This site on an adhesin from Paraburkholderia asks a binder to cover an exposed stretch of β-sheet, with its aromatic and aliphatic side chains, while accommodating charges of both signs in and around it. Covering nonpolar surface is generally favorable, but taking water away from a charge is costly unless a partner replaces it.

Target sequence: MYLLATLGYVPDNATLANSGRDDRLPIPEQVTADNGLEVKSNSKHTPGMDGNRSNAGTEPRNSLDLFNSSVPGGEGVRYAIDSNGNINRFFSDGNGVYHWSGATGDSSAPLNVSKIPIDVKRALGFKGK

Starting design, a helical minibinder of 69 residues: QSIYEGVDLEKLSDEEIEELIRRVWREEGYTYEALSDFMEYVHDKVDRETFKRYARLYERFIRRLREQQ

Backbone model:
């Protein structure tokens, strides 16, 4: 390389941010949600992505809508309820950016309903056991 | 395969938890994503009181990292 010949092709932050959009992800790039919080998809939860983990659960296509309606669960965790009555969990990273991290109805990695705080279940109108 | 899979997370002392967090940071590439992946794993495996303990130590570690920035 050819490094000097590629200096004009060395990614800058603006170019990488724009080229990092991927419509295969439920949230194609990091956004500020309607609740004012930052959220993105983690590719481990989307089949077909590099780094996908088949046992990590599958992020739903409406993940941003769920995040917009999420409630705090303490300790950097937020929860939302989907139209099937399943509770979805979001985790913040060390930079304050949330990502979907599981649901009670997920086939491969279902969240344990008993570990979800009762005040969260009440706030979401959760009807399950 | 990560360094925390198979660890008996409810049996660790605070010092062991702090060391595990430090190892995740160091050995998984110095990324906040790796730390977040670890905390998700812990949340899945332990009861709420144990998770609060991990969360307190995690938040302390994150604060120290940000102070280095």
């Amino acid at each position: 390389m050819y490094l000097l010949a590629t200096l004009g092709y060395v990614p800058d932050n603006a170019t990488l941010a724009n080229s990092g959009r991927d419509d295969r992800l439920p949230i194609p790039e990091q956004v500020t949600a309607d609740n004012g919080l930052e959220v993105k998809s983690n590719s481990k939860h989307t089949p077909g992505m590099d780094g996908n983990r088949s046992n990590a659960g599958t992020e739903p296509r409406n993940s941003l809508d769920l995040f917009n309606s999420s409630v705090p669960g303490g300790e950097g965790v937020r929860y939302a309820i989907d139209s099937n009555g399943n509770i979805n969990r979001f985790f913040s990273d060390g930079n304050g950016v949330y990502h979907w991290s599981g649901a009670t109805g997920d086939s491969s990695a279902p969240l344990n309903v008993s570990k979800i705080p009762i005040d969260v279940k009440r706030a979401l109108g959760f009807k399950g056991k | 395969q990560s360094i925390y899979e198979g660890v008996d997370l409810e049996k660790l002392s605070d010092e062991e938890i702090e060391e595990l967090i430090r190892r995740v940071w160091r050995e998984e590439g110095y990324t906040y994503e790796a730390l977040s992946d670890f905390m998700e794993y812990v949340h899945d495996k332990v009861d709420r009181e144990t998770f609060k303990r991990y969360a307190r130590l995690y938040e302390r570690f994150i604060r120290r990292l940000r102070e280095q920035q």

All structures and binding effects described here are predicted by computation, and none has been measured.

## Variant 1: position 46

The binder gets threonine in place of Val46, a loop residue with a backbone hydrogen bond to the target's Lys115. Predicted affinity is essentially unchanged, so the starting design remains the current lead. The bond persists, as expected for a main-chain contact.

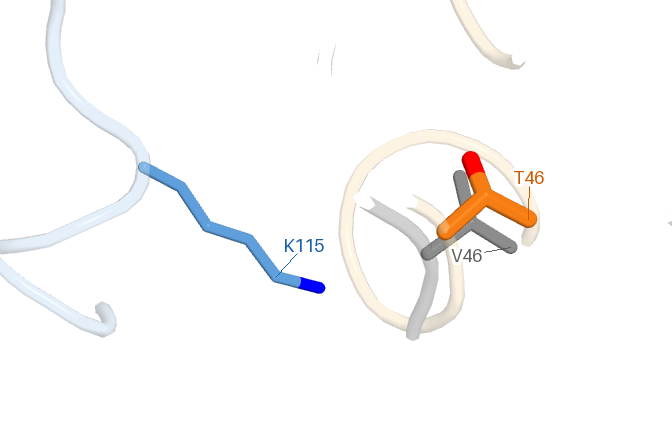
Threonine (orange) in place of Val46 (gray), beside the target's Lys115 (blue). The close-ups each come from a single predicted structure, whose polar contacts are dashed; the text counts only contacts that most of the models share.

## Variant 2: positions 51 and 66

Leucine in place of Phe51 comes with isoleucine in place of Arg66. The phenylalanine rests against the target's Glu75, Val77 and Phe91, and the arginine hydrogen-bonds to its Gly94 backbone. Predicted affinity is lower, and no reliable binding pose emerges. Losing either the ring or the bond could be responsible.

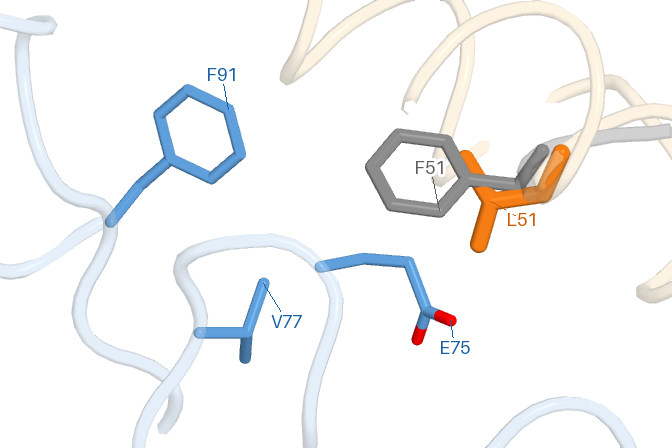
Leucine in place of Phe51, with target Glu75, Val77 and Phe91.

## Variant 3: positions 39 and 43

This variant has tyrosine in place of Met39, which grazes target Phe91, and threonine in place of His43, which hydrogen-bonds to target Tyr79 and Arg89 and lies against Arg89 and Phe91. The pair lowers predicted affinity and leaves the binder's placement uncertain. Threonine may be too short, or tyrosine too bulky.

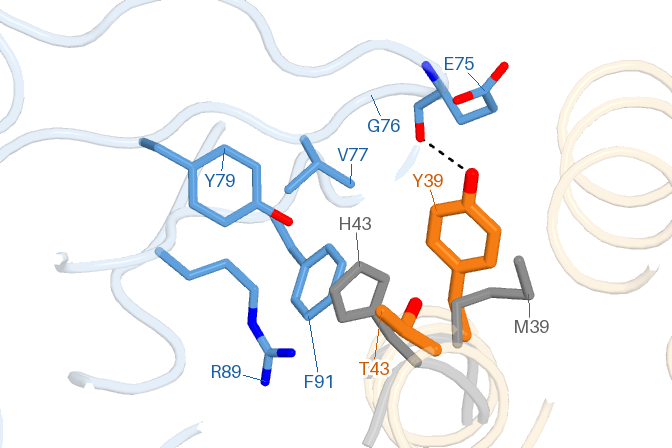
Tyrosine in place of Met39 and threonine in place of His43, near target Tyr79, Arg89 and Phe91.

## Variant 4: positions 36 and 45

Helix 2 takes tyrosine in place of Ser36, which sits against target Asp93, and leucine in place of Lys45, which only brushes target Lys115. Predicted affinity is lower. With no dependable model of the complex, crowding by the tyrosine is only a guess.

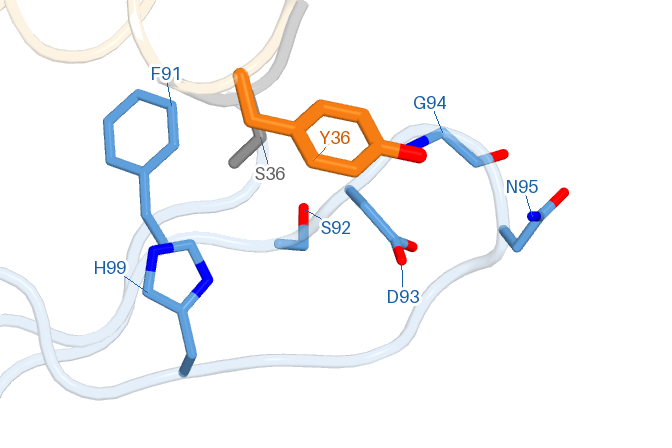
Tyrosine in place of Ser36, near target Phe91, Asp93 and His99.

## Variant 5: position 55

Helix 3 gets glutamate in place of Ala55, whose methyl group touches target Glu75. The result is lower predicted affinity. The pose is unresolved, but repulsion between neighboring carboxylates is a plausible cause.

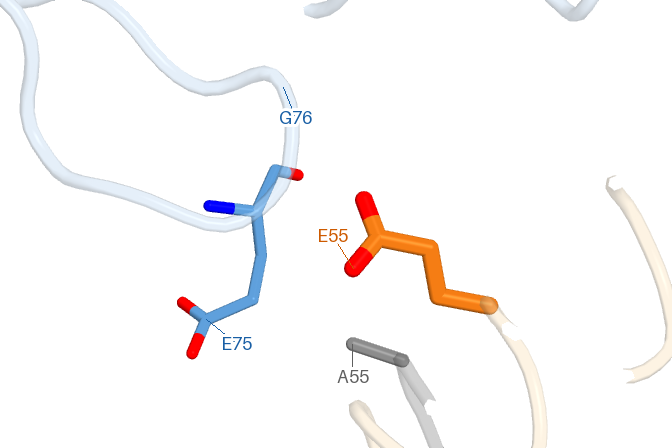
Glutamate in place of Ala55, beside target Glu75 and Gly76.

## Variant 6: position 40

Next is alanine in place of Glu40, which forms a salt bridge with the target's Lys44, hydrogen-bonds to its His99 and lies across its Phe91 and Ser101. Predicted affinity drops, and the binder cannot be placed with confidence. A methyl group probably replaces neither the packing nor the polar contacts.

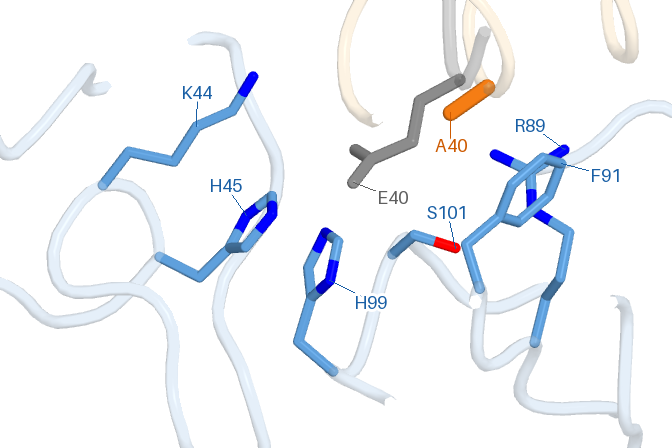
Alanine in place of Glu40, with target Lys44, Phe91, His99 and Ser101.

## Variant 7: positions 44 and 66

Glutamine in place of Asp44 accompanies leucine in place of Arg66. The aspartate pairs with target Arg89 and has a backbone hydrogen bond to target Lys115, while binder Arg66 bonds to the target's Gly94 backbone. Predicted affinity comes out lower, without a trustworthy pose. Removing either charged group might account for it.

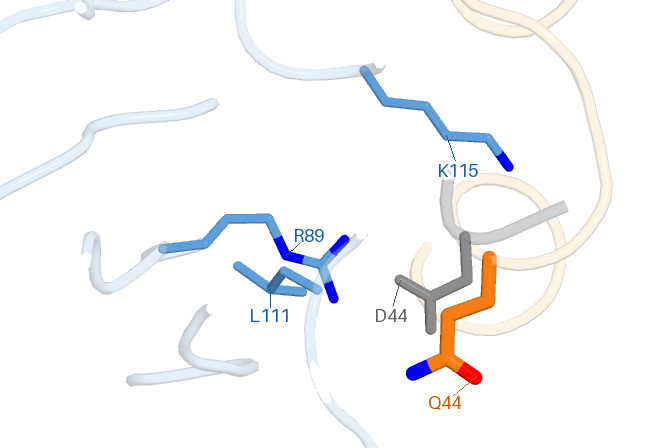
Glutamine in place of Asp44, near target Arg89, Leu111 and Lys115.

## Variant 8: positions 49 and 58

The substitutions are serine in place of Glu49, which has no lasting target contact, and aspartate in place of Tyr58, which skims target Ser92, Asp93 and Gly94. Predicted affinity stays about level, and neither is kept. Neither new residue engages the target steadily, suggesting that both positions are peripheral here.

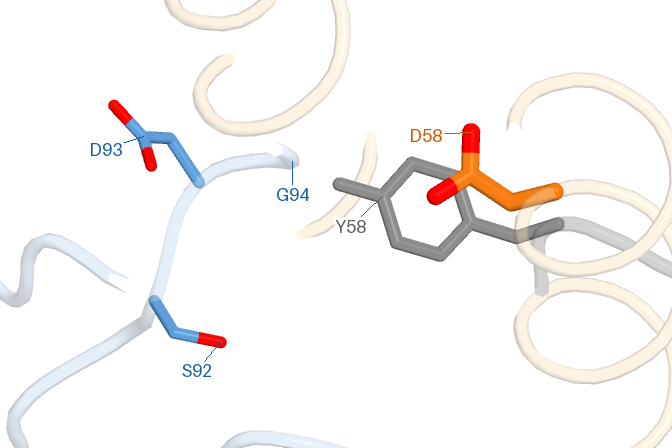
Aspartate in place of Tyr58, near target Ser92, Asp93 and Gly94.

## Variant 9: positions 36 and 43

Phenylalanine in place of Ser36, next to target Asp93, is combined with serine in place of His43, which contacts target Tyr79, Arg89 and Phe91. Predicted affinity is much lower, and no convincing complex forms. Added bulk at 36 and lost coverage at 43 are both reasonable suspects.

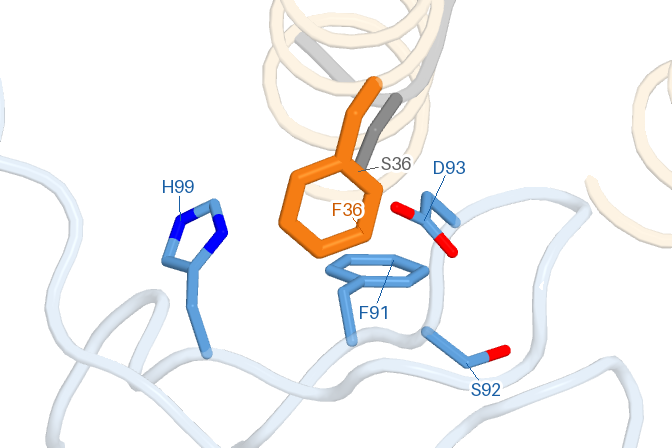
Phenylalanine in place of Ser36, with target Phe91, Asp93 and His99.

## Variant 10: position 52

Here the binder carries arginine in place of Lys52, which only just reaches target Glu75. There is little change in predicted affinity, so the starting design is still the current lead. The arginine lies against Glu75 and forms a salt bridge with it, and binder Lys45 gains a backbone hydrogen bond to target Lys115. These contacts may simply fail to outweigh the cost of displacing water.

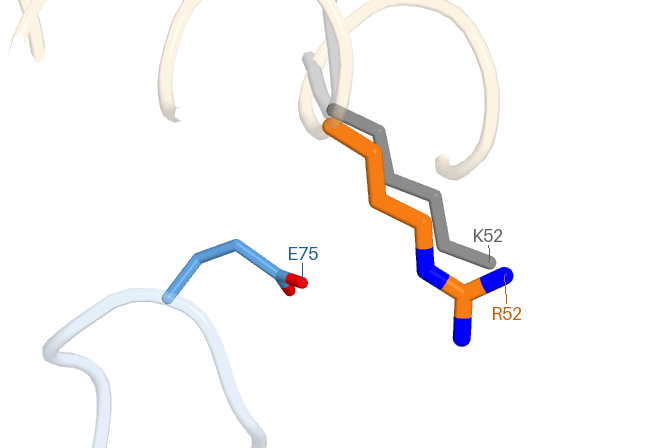
Arginine in place of Lys52, beside target Glu75.

## Variant 11: position 55

This variant puts arginine in place of Ala55, the small residue touching target Glu75. Predicted affinity is higher, and this becomes the current lead.

The arginine still packs against target Glu75 and now hydrogen-bonds to the backbones of Glu75 and Ser92. Binder Met39 settles onto target Phe91, while binder Tyr32 loses its packing against target Gly94 and Asn95, and binder Asp44 its backbone bond to target Lys115. A long, positive hydrogen-bond donor probably suits this acidic spot, consistent with glutamate's opposite effect.

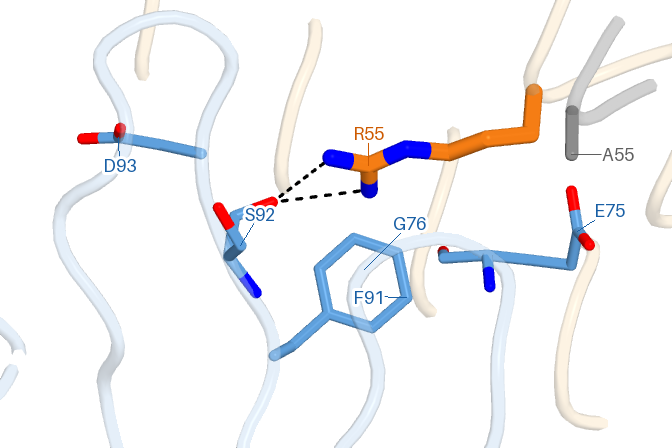
Arginine in place of Ala55, with target Glu75, Phe91 and Ser92.

## Variant 12: positions 36 and 40

Histidine in place of Ser36 is paired with methionine in place of Glu40. The serine now lightly contacts target Phe91, Asp93 and His99, and the glutamate engages target Lys44, Phe91, His99 and Ser101. Predicted affinity falls sharply, leaving no reliable pose. Every larger residue tried at 36 accompanies a loss, though never alone, and removing the glutamate's polar contacts may contribute.

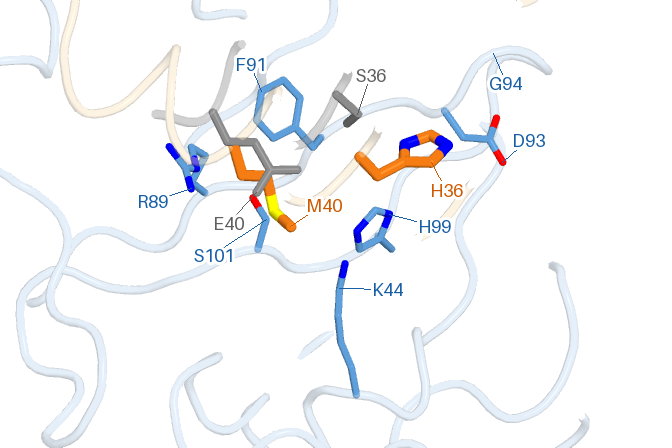
Histidine in place of Ser36 and methionine in place of Glu40, near target Lys44, Phe91, Asp93 and His99.

## Variant 13: positions 43 and 47

The binder receives tyrosine in place of His43 and leucine in place of Asp47. In the current lead, the histidine covers target Val77, Arg89 and Phe91 and hydrogen-bonds to Arg89, while the aspartate grazes target Lys115. Predicted affinity is about the same, and the pair is not carried forward. Tyrosine covers the same residues and bonds to target Tyr79 instead, apparently an even trade, while leucine stays marginal.

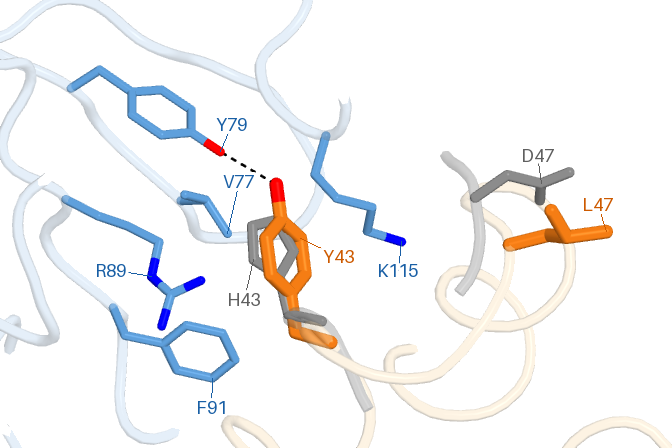
Tyrosine in place of His43 and leucine in place of Asp47, with target Val77, Tyr79, Arg89, Phe91 and Lys115.

## Variant 14: position 48

The substitution is glutamine in place of Arg48, which hydrogen-bonds to the target's Gly73 backbone, rests on its Pro117 and forms a salt bridge with its Asp119. Predicted affinity is lower. Glutamine keeps only the proline contact, although binder Tyr58 gains a bond to the target's Asp93 backbone. Arginine's charge and reach both seem useful here.

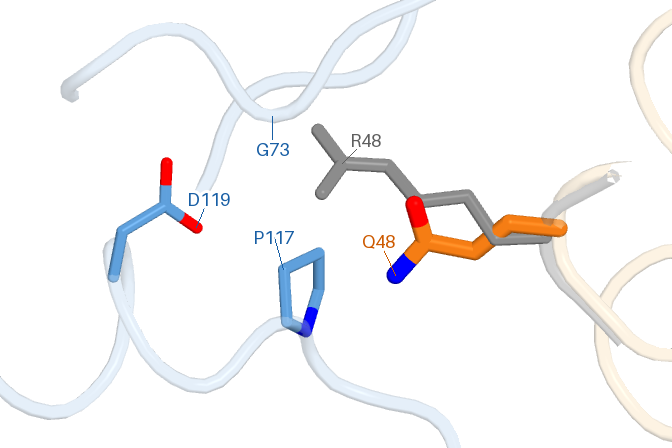
Glutamine in place of Arg48, with target Gly73, Pro117 and Asp119.

## Variant 15: positions 32 and 44

Asparagine in place of Tyr32, now only brushing target Asn95, comes with glutamate in place of Asp44, the salt-bridge partner of target Arg89. Together they give higher predicted affinity and join the current lead.

The asparagine remains marginal. The glutamate keeps the bridge and adds a hydrogen bond to the target's Asn112 backbone. Binder Arg48 also pairs with target Glu75, while binder His43 stops packing against target Arg89. Glutamate's extra reach is an attractive explanation, but neither substitution is tested alone.

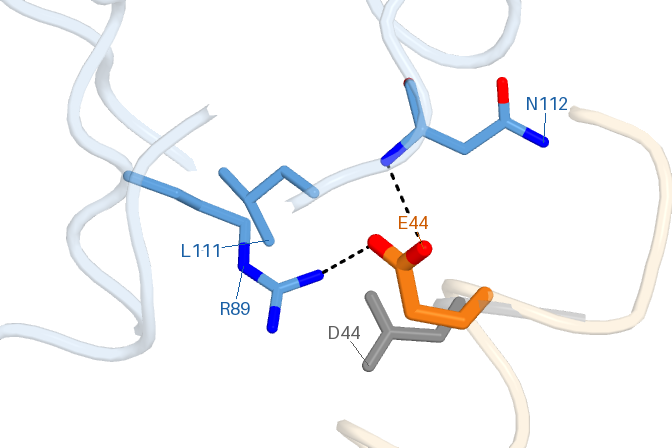
Glutamate in place of Asp44, with target Arg89, Leu111 and Asn112.

## Variant 16: positions 43 and 45

This variant has isoleucine in place of His43, which bonds to target Arg89 and touches target Phe91, and arginine in place of Lys45, which skims target Lys115. Predicted affinity rises, making this the current lead.

Isoleucine lies across target Val77, Arg89 and Phe91, while the new arginine hardly engages. Binder Arg48 regains its salt bridge to target Asp119, and binder Phe51 meets target Val77. Nonpolar fit may matter more than hydrogen bonding at 43, though the two substitutions cannot be separated.

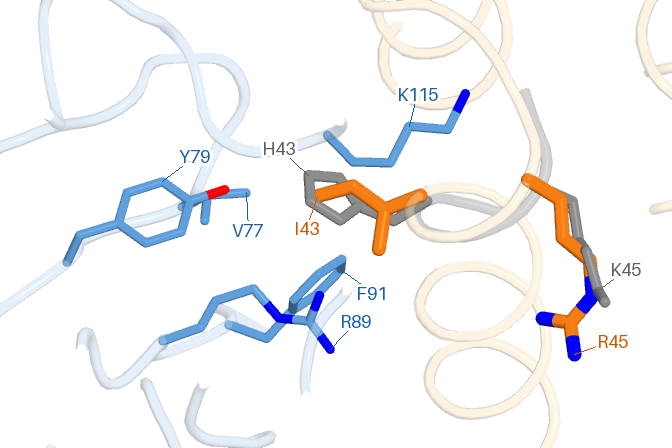
Isoleucine in place of His43 and arginine in place of Lys45, with target Val77, Arg89, Phe91 and Lys115.

## Variant 17: position 37

Helix 2 takes arginine in place of Asp37, which forms salt bridges with the target's Lys44 and Arg53. Predicted affinity is far lower. The bridges vanish, the new positive charge sits near Arg53, and binder Glu44 loses contact with target Leu111. Turning attraction into repulsion is the likely cause.

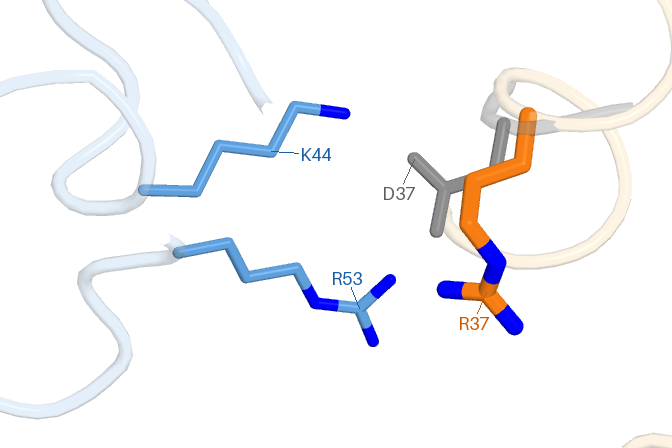
Arginine in place of Asp37, facing target Lys44 and Arg53.

## Variant 18: positions 46 and 48

Asparagine in place of Val46 is combined with alanine in place of Arg48. The valine has its backbone bond to target Lys115, and the arginine contacts target Gly73, Pro117 and Asp119. A large drop in predicted affinity follows.

Asparagine scarcely reaches Lys115, and alanine makes no stable contact. Binder Phe51 and Lys52 come away from target Glu75, while binder Glu59 brings a like charge close to it. Given variant 14, losing the arginine probably explains at least part of this.

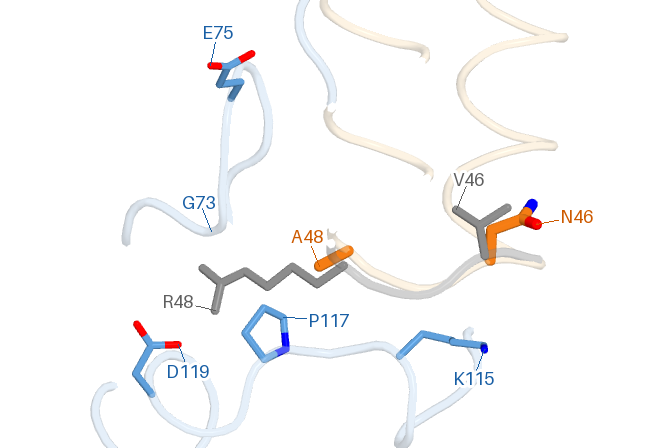
Asparagine in place of Val46 and alanine in place of Arg48, near target Gly73, Glu75, Lys115, Pro117 and Asp119.

## Variant 19: positions 40 and 55

Isoleucine in place of Glu40 comes with asparagine in place of Arg55. The glutamate engages target Lys44, Phe91, His99 and Ser101, and the arginine bonds to target Glu75 and Ser92. Predicted affinity hardly moves, so the current lead stands.

Isoleucine retains the packing against Phe91 and Ser101, and asparagine that against Glu75, but their polar bonds are gone. Target Phe91 gains contact with binder Ser36 and loses it with binder Phe51, and binder Arg48 loses its bond to target Gly73. The contacts do not readily explain the tie, although isoleucine may supply bulk that alanine lacks.

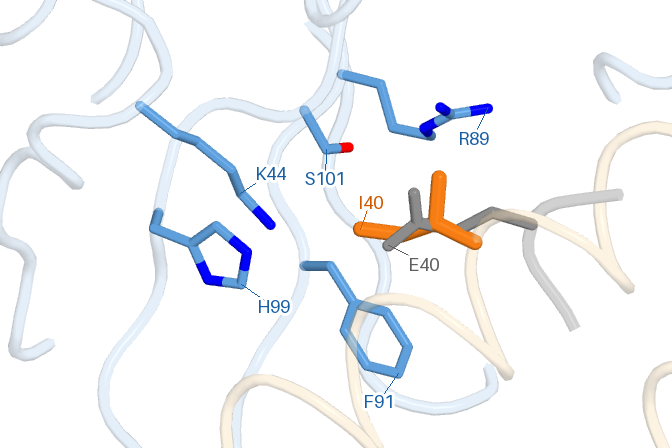
Isoleucine in place of Glu40, with target Lys44, Phe91, His99 and Ser101.

## The resulting design

The best design overall is variant 16, with much higher predicted affinity than the start. It carries asparagine in place of Tyr32, isoleucine in place of His43, glutamate in place of Asp44, arginine in place of Lys45 and arginine in place of Ala55.

Final sequence: QSIYEGVDLEKLSDEEIEELIRRVWREEGYTNEALSDFMEYVIERVDRETFKRYRRLYERFIRRLREQQ

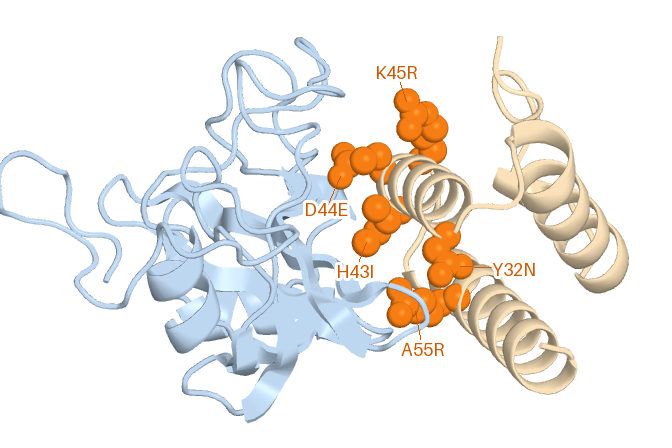
The final complex, with the target pale blue, the binder pale orange and side chains that differ from the start as orange spheres.

The predictions favor a nonpolar center, with binder Met39, Ile43 and Phe51 covering the patch around target Val77 and Phe91. Around it, they favor matched charges: acids at binder 37 and 44 facing target Lys44, Arg53 and Arg89, and arginines at binder 48 and 55 reaching toward target Asp119, Glu75 and nearby backbone. Binder position 40 appears to need enough side chain to cover target Phe91 and Ser101, although isoleucine there with asparagine at 55 does about as well as the charged residues.

The predictions argue against a positive charge at binder 37, an acid at 55, alanine at 40 and shortening Arg48. Bulky residues at 36, small polar ones at 43 and aliphatic ones at 66 also look unfavorable, though that evidence comes only from paired substitutions.